The target is ribosome maturation factor RimM from Actinomycetota.

Target sequence: MTDLLVVGRVGKAHGLRGEVYVDLVTDRTERLAPGSVLHAGTRLLTVLASKPQQTRWLVQFEGVNDRAAAEALTKTELEAEPIADPEAVWVHELIGSRVVERDGTDRGRCVGVLANPAHDILELESGALVPTIFILSCADGITTIDPPEGLFAVYED

Starting minibinder sequence: NYEDVVIRYIIVGKEALSEEELRRVRRVVEEVKEIVRELIDDRVKKILVMFLKYVKKDGTLHVNVIILIRDYDGNRYTIRLFFEAN

Predicted starting complex, target first:
């Protein structure tokens, strides 16, 4: 279970149809993508539409359909759950993991991760280098890879 | 005899490259083949060369090249090169 993070604050109402300005305190603009759900205290607000306005955002929330409803939200702090990134592979989960190929071949433990502009690179205890693009999964201390044929040939007799 | 050296070239993520990107990366491959030939001496046993494409924020295509060398004494060497692919 994750704690909520403060992600922004509702500013003043705009127009007659329930739009409000929002000041984000995060660089994660997907917080205001249509379909996003934000907490305003115990209330849940779903974003229907958003567009940037200089340093602020103009936002339409579901169920906030007139100026009176919008004005009721003024100065409300907006919170959200931390954003899950299912494509992220956490460095601390990689280091120490047992690296195995899809067919079960054990390639040893990951001892480091090298930053690289194209793809980060796993450094294995054998000295082998495996671009992270070849990682299929990393869970429960096991990193599964699907490398091209020949990736390990330079390390084998 | 350097003709016994096992050399393998891998374009990482080749299947995801557009036809134009692949053409530009292959020019880098040809340049690197010349560099690899200069690295071979009678002590070199195996060479693996990986080509990793990336695009910078300005839209320019680049290739990170990793050359892995193993000699007959079991020593291992890594050379990293960076190219703009045109």

All structures and binding effects described here were computed rather than measured.

## Variant 1: V12N

V12N was a probable impairment to predicted binding. The binder's loop valine had rested against target F134, whereas the variant could not be placed reliably. A polar amide presumably made a poor partner for that aromatic ring.

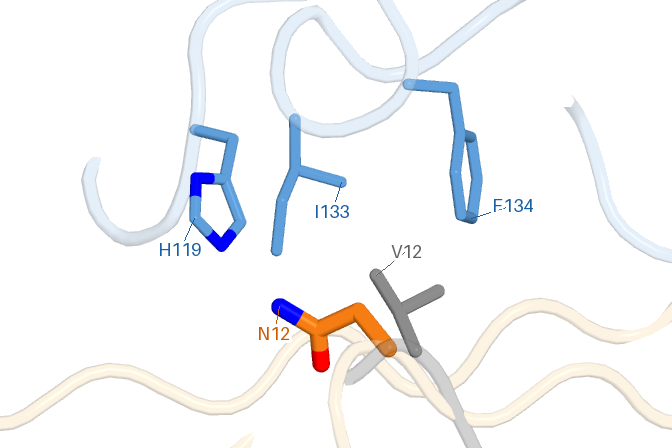
V12N overlaid on the parent pose near target H119, I133 and F134, with the old side chain gray, the new orange and target residues blue. Dashes in these pictures mark polar contacts in a single prediction; the text counts only contacts that most of the models share.

## Variant 2: L52W and Y54M

According to the prediction, L52W with Y54M made the binder worse at holding the target. On its second strand, L52 had touched target A118, H119 and P131, and Y54 had covered target P117 and A118. No dependable pose emerged, perhaps because tryptophan was too bulky, though neither edit was isolated.

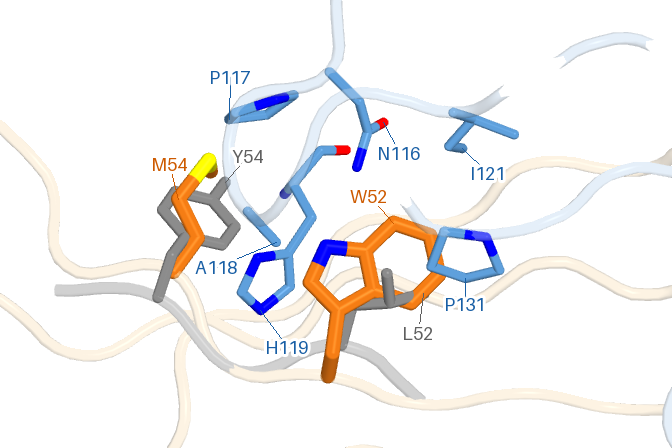
L52W and Y54M overlaid on the parent pose near target P117, A118, H119 and P131.

## Variant 3: K53P and L68V

K53P with L68V seemed to help predicted binding greatly, and both entered the parent sequence. On the binder's third strand, L68 had met target L129, while V68 met target V154 and Y155. Binder position 53 only grazed target A118 either way, and binder R70 gained a hydrogen bond to the target's Y155 backbone. Valine may have fitted this hydrophobic patch better, but proline could also have reshaped the sheet.

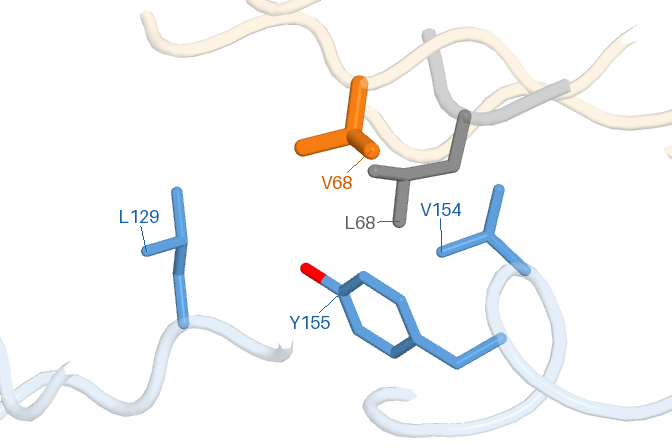
L68V beside target L129, V154 and Y155.

## Variant 4: K46N and Y54V

The binder carrying K46N and Y54V fell far short of the parent sequence in modelled binding. N46 kept lysine's hydrogen bond to the target backbone at A153 but lost the one at E156, and V54 no longer reached target P117. Binder N64 also lost its hydrogen bond to target N116. Both replacements may have been too short.

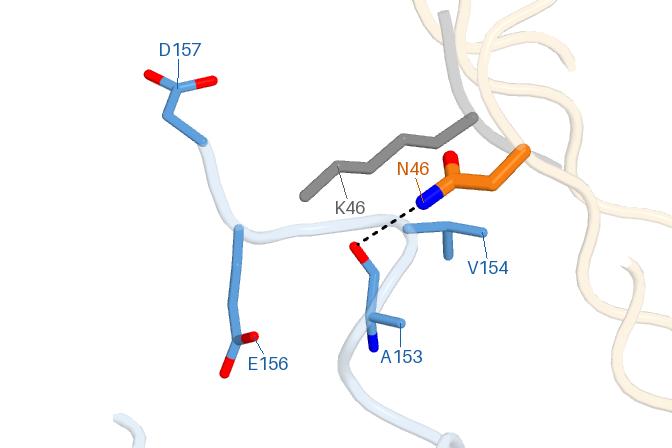
K46N beside target A153, V154, E156 and D157.

## Variant 5: R8Q and R70W

After R8Q and R70W, the binder was expected to bind far more loosely. Its R8 had lain against target G150, while its R70 had hydrogen-bonded to the target backbone at V154 and Y155 and paired with target D157. Tryptophan could not supply that salt bridge, though without a trustworthy pose the cause stayed uncertain.

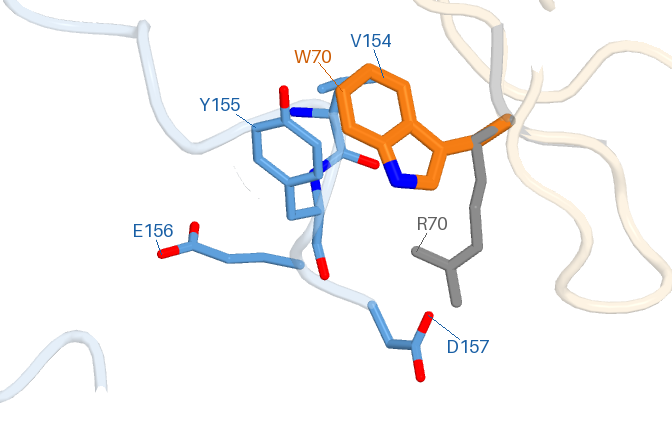
R70W overlaid on the parent pose near target V154 through D157.

## Variant 6: G13S and L52I

G13S with L52I was a probable large impairment to modelled binding. Serine, like glycine, only brushed target I133. Isoleucine loosened leucine's packing against target A118 and P131, and binder M50 lost target L151. Branching close to the backbone may have fitted poorly, although serine could have shared the blame.

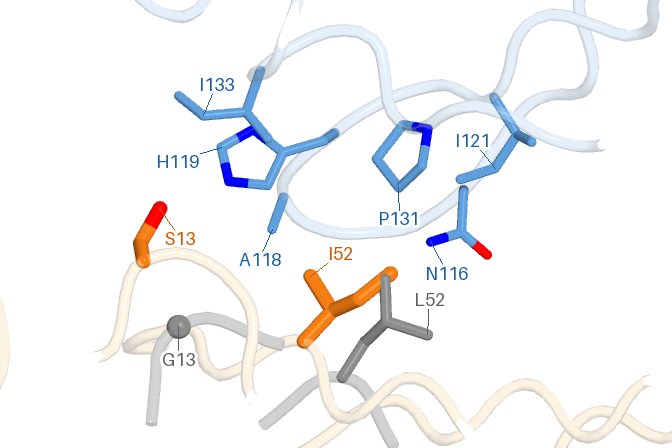
L52I and G13S near target A118, H119, P131 and I133.

## Variant 7: Y54I and R80Y

The prediction left the binder with Y54I and R80Y no better or worse at holding the target, so the parent sequence stayed. I54 preserved the contacts with target P117 and A118, suggesting that an aromatic ring was dispensable there. Binder position 80 remained peripheral with either side chain.

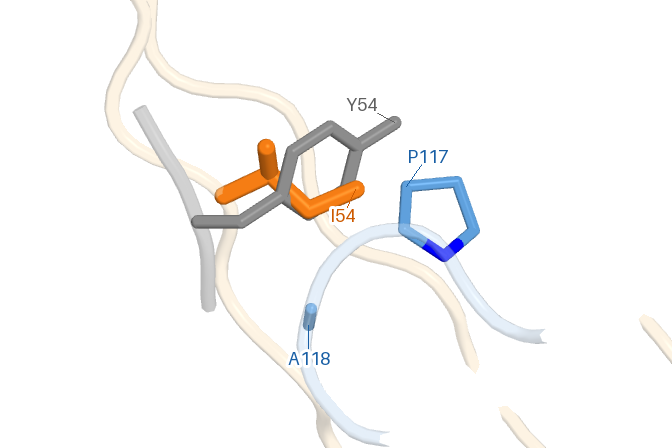
Y54I beside target P117 and A118.

## Variant 8: G13Y

G13Y seemed to hurt predicted binding badly. Tyrosine packed against target I133, which glycine had scarcely reached, but binder M50 lost target L151 and binder L52 lost target A118. The added bulk in the loop may have pried the central strand away.

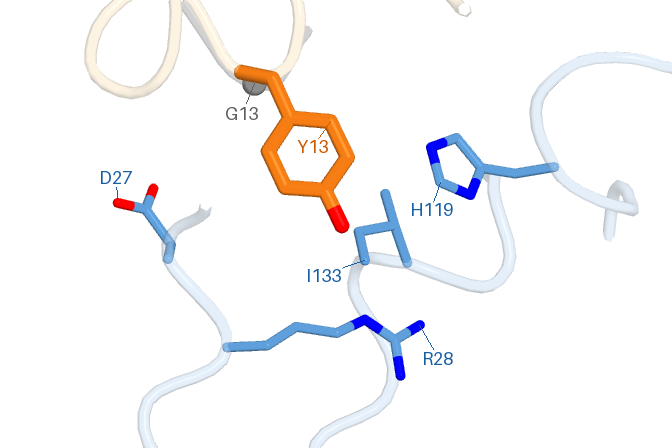
G13Y near target H119 and I133, with the parent overlaid on the new pose.

## Variant 9: I10V and K57R

With I10V and K57R, the binder underperformed the parent sequence in computed binding. I10 had nestled against target P148 and L151, whereas valine, one carbon smaller, only skimmed P148. R57 lost lysine's faint contact with target D27. The reduced hydrophobic packing was the likelier cause, though it was not tested alone.

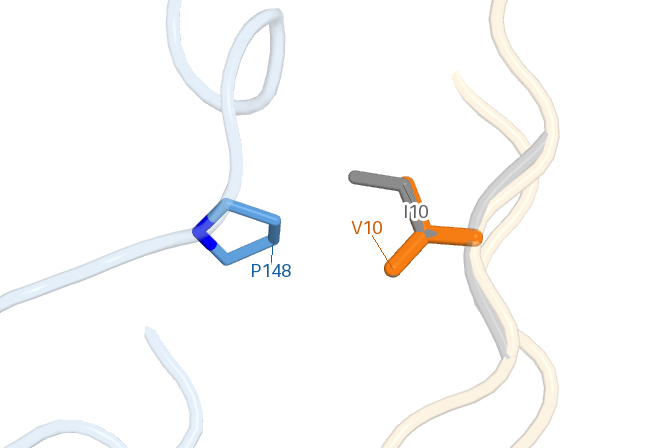
I10V beside target P148, with the parent overlaid on the new pose.

## Variant 10: M50E

After M50E, the binder was predicted to bind much more loosely. Methionine had lain against target P131 and L151, and the variant found no convincing pose. Burying a charge between those nonpolar residues was probably costly.

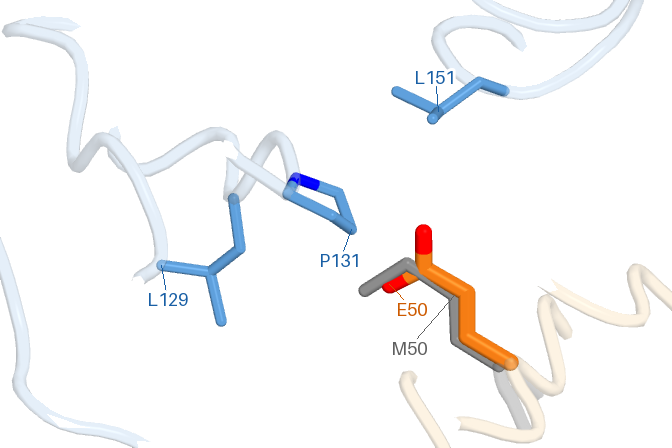
M50E near target L129, P131 and L151.

## Variant 11: L52V and I66M

L52V with I66M was a probable major setback for predicted binding. Binder L52 had contacted target A118 and P131, and binder I66 had met target I121. The variant's placement was uncertain, but valine's shorter reach or methionine's flexibility could have spoiled this fit.

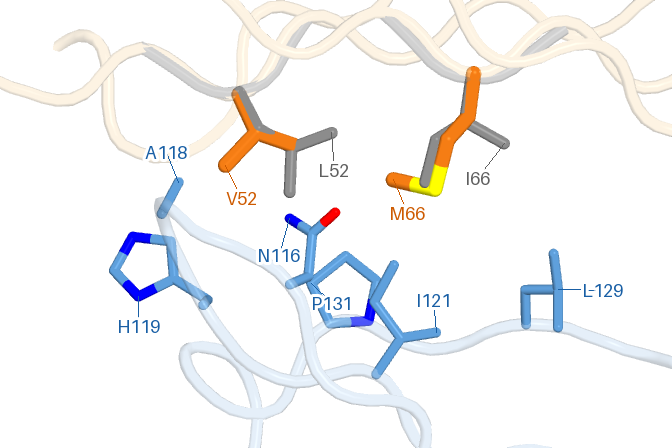
L52V and I66M overlaid on the parent pose near target A118, I121 and P131.

## Variant 12: K33R and R76L

According to the prediction, K33R with R76L made the binder better at holding the target, and both were carried forward. On the fourth strand, L76 gave up arginine's hydrogen bond to the target's S126 backbone, kept target Y155 and added target G127. Binder position 33, in the helix, made no lasting contact either way, so leucine's nonpolar packing was the more plausible, though unproven, explanation.

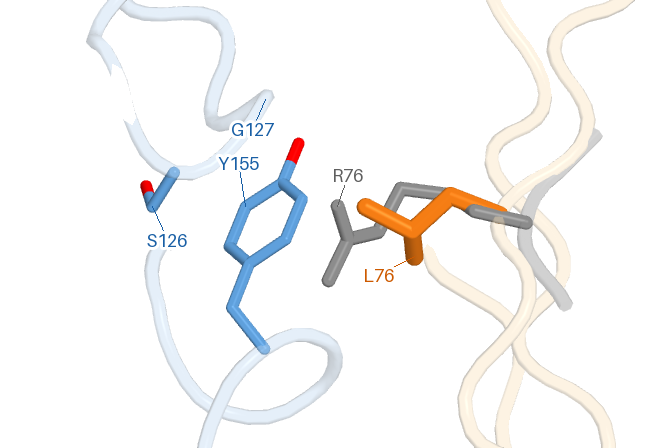
R76L beside target S126, G127 and Y155.

## Variant 13: F82D

F82D seemed to help modelled binding and joined the parent sequence. Phenylalanine had leaned on target P117; aspartate hardly touched it, and binder N64 packed there instead. Binder L76 lost target G127, and binder R80 lost a hydrogen bond to target N116. These contacts did not readily explain the gain.

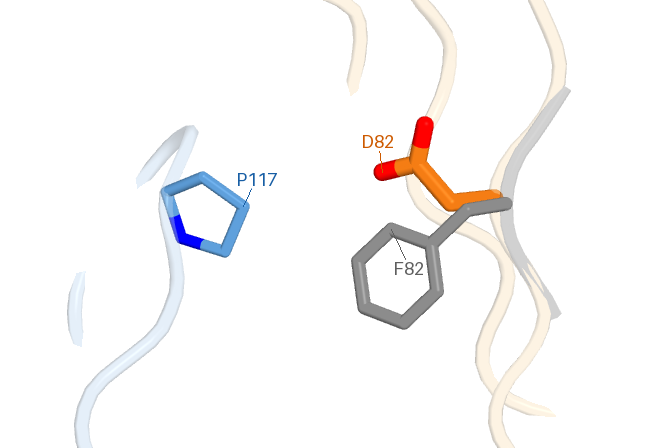
F82D beside target P117.

## Variant 14: D82K

The binder carrying D82K greatly underperformed the parent sequence in predicted binding. Lysine lost aspartate's light touch on target P117, binder N64 also left that proline, and binder L52 left target A118. Since aspartate beat both phenylalanine and lysine, negative charge may have mattered here, although no salt bridge to the target appeared.

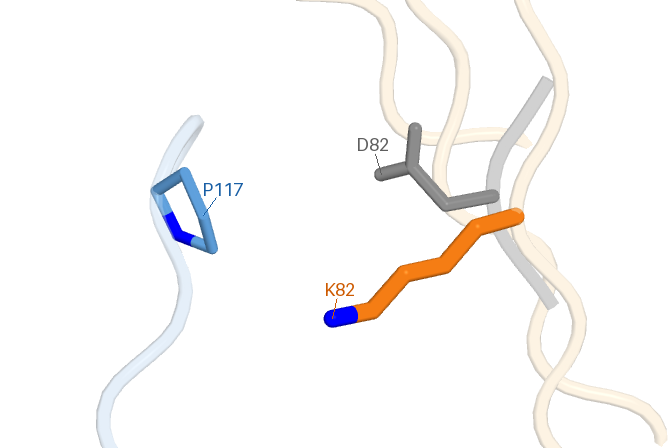
D82K beside target P117.

## Variant 15: G13Y and R70I

After G13Y and R70I, much looser binding was expected. Y13 again reached target I133, while I70 lay against target V154 and Y155 but lacked arginine's hydrogen bond to the target's E156 backbone. Because G13Y had been very damaging alone, the effect of R70I remained unclear.

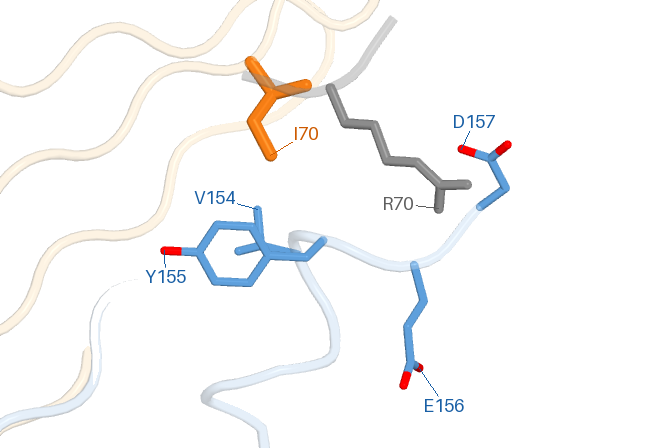
R70I beside target V154 through D157.

## Variant 16: R8L and L52H

R8L with L52H was a probable severe impairment to computed binding. L8 retained the contact with target G150, but H52 held only target P131, losing A118, and binder M50 lost target L151. A polar ring may have been a poor substitute for leucine.

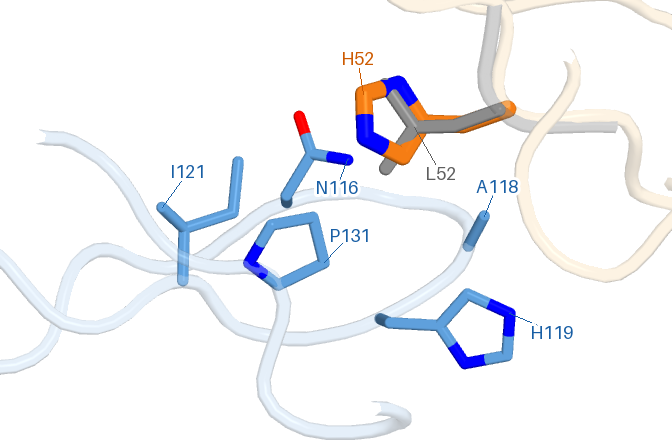
L52H near target A118, H119 and P131.

## Variant 17: R8Y and A16E

By the prediction, R8Y with A16E left the binder's hold about the same, and neither was kept. Y8 maintained target G150 and added A153, while E16 came within grazing distance of target I133. These extra contacts brought no evident benefit.

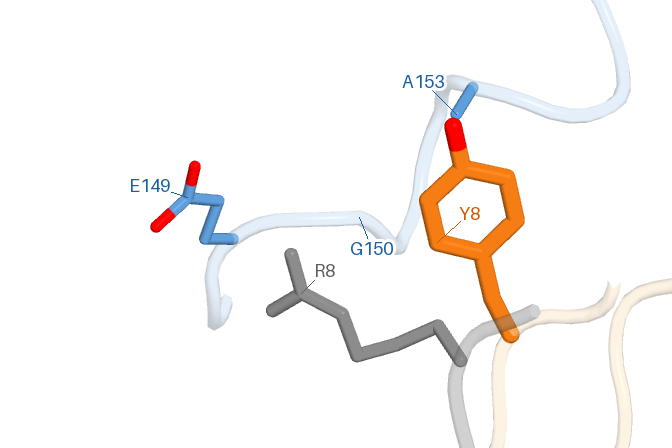
R8Y beside target E149, G150 and A153.

## Variant 18: L52Y

L52Y seemed to hurt predicted binding severely. Tyrosine kept target A118 but exchanged target P131 for H119. This lone edit suggested that the site needed leucine's particular shape, consistent with every paired edit tried there.

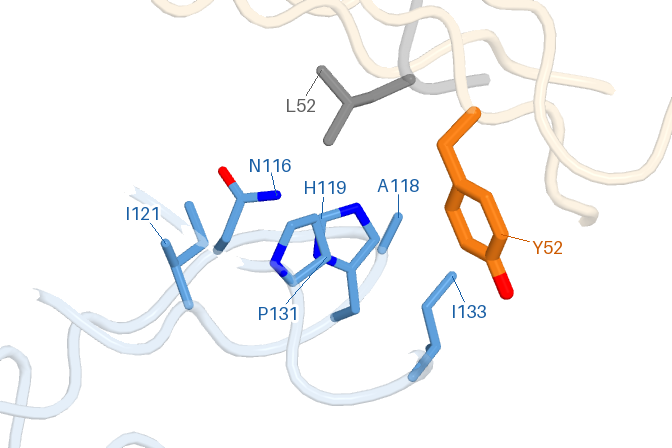
L52Y near target A118, H119 and P131.

## What the predictions favored

The best design carried K33R, K53P, L68V, R76L and F82D, and was predicted to bind far better than the start.

Final sequence: NYEDVVIRYIIVGKEALSEEELRRVRRVVEEVREIVRELIDDRVKKILVMFLPYVKKDGTLHVNVIIVIRDYDGNLYTIRLDFEAN

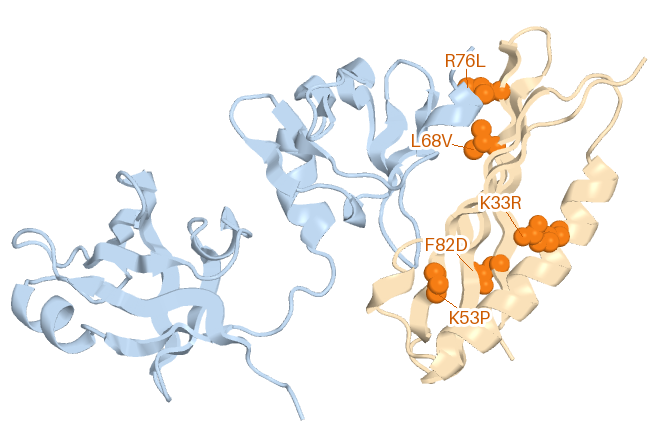
The final complex, with the target pale blue, the binder pale orange and side chains that differ from the start as orange spheres.

The predictions favored a closely fitted nonpolar face. Single edits supported binder V12 against target P131 and F134, M50 against target P131 and L151, and L52 against target A118 and P131. Paired edits pointed less directly to binder I10 against target P148 and L151, I66 against target I121, V68 and L76 around target Y155, and a sizeable hydrophobic residue at 54 against target P117.

Around that face, the favored binder kept long, basic K46 and R70 for hydrogen bonds to the target's C-terminal backbone, N64 for one to target N116, and aspartate at 82. The binder changes to avoid were a polar residue at 12, bulk at 13, negative charge at 50, any of the tested replacements for L52, and lysine at 82.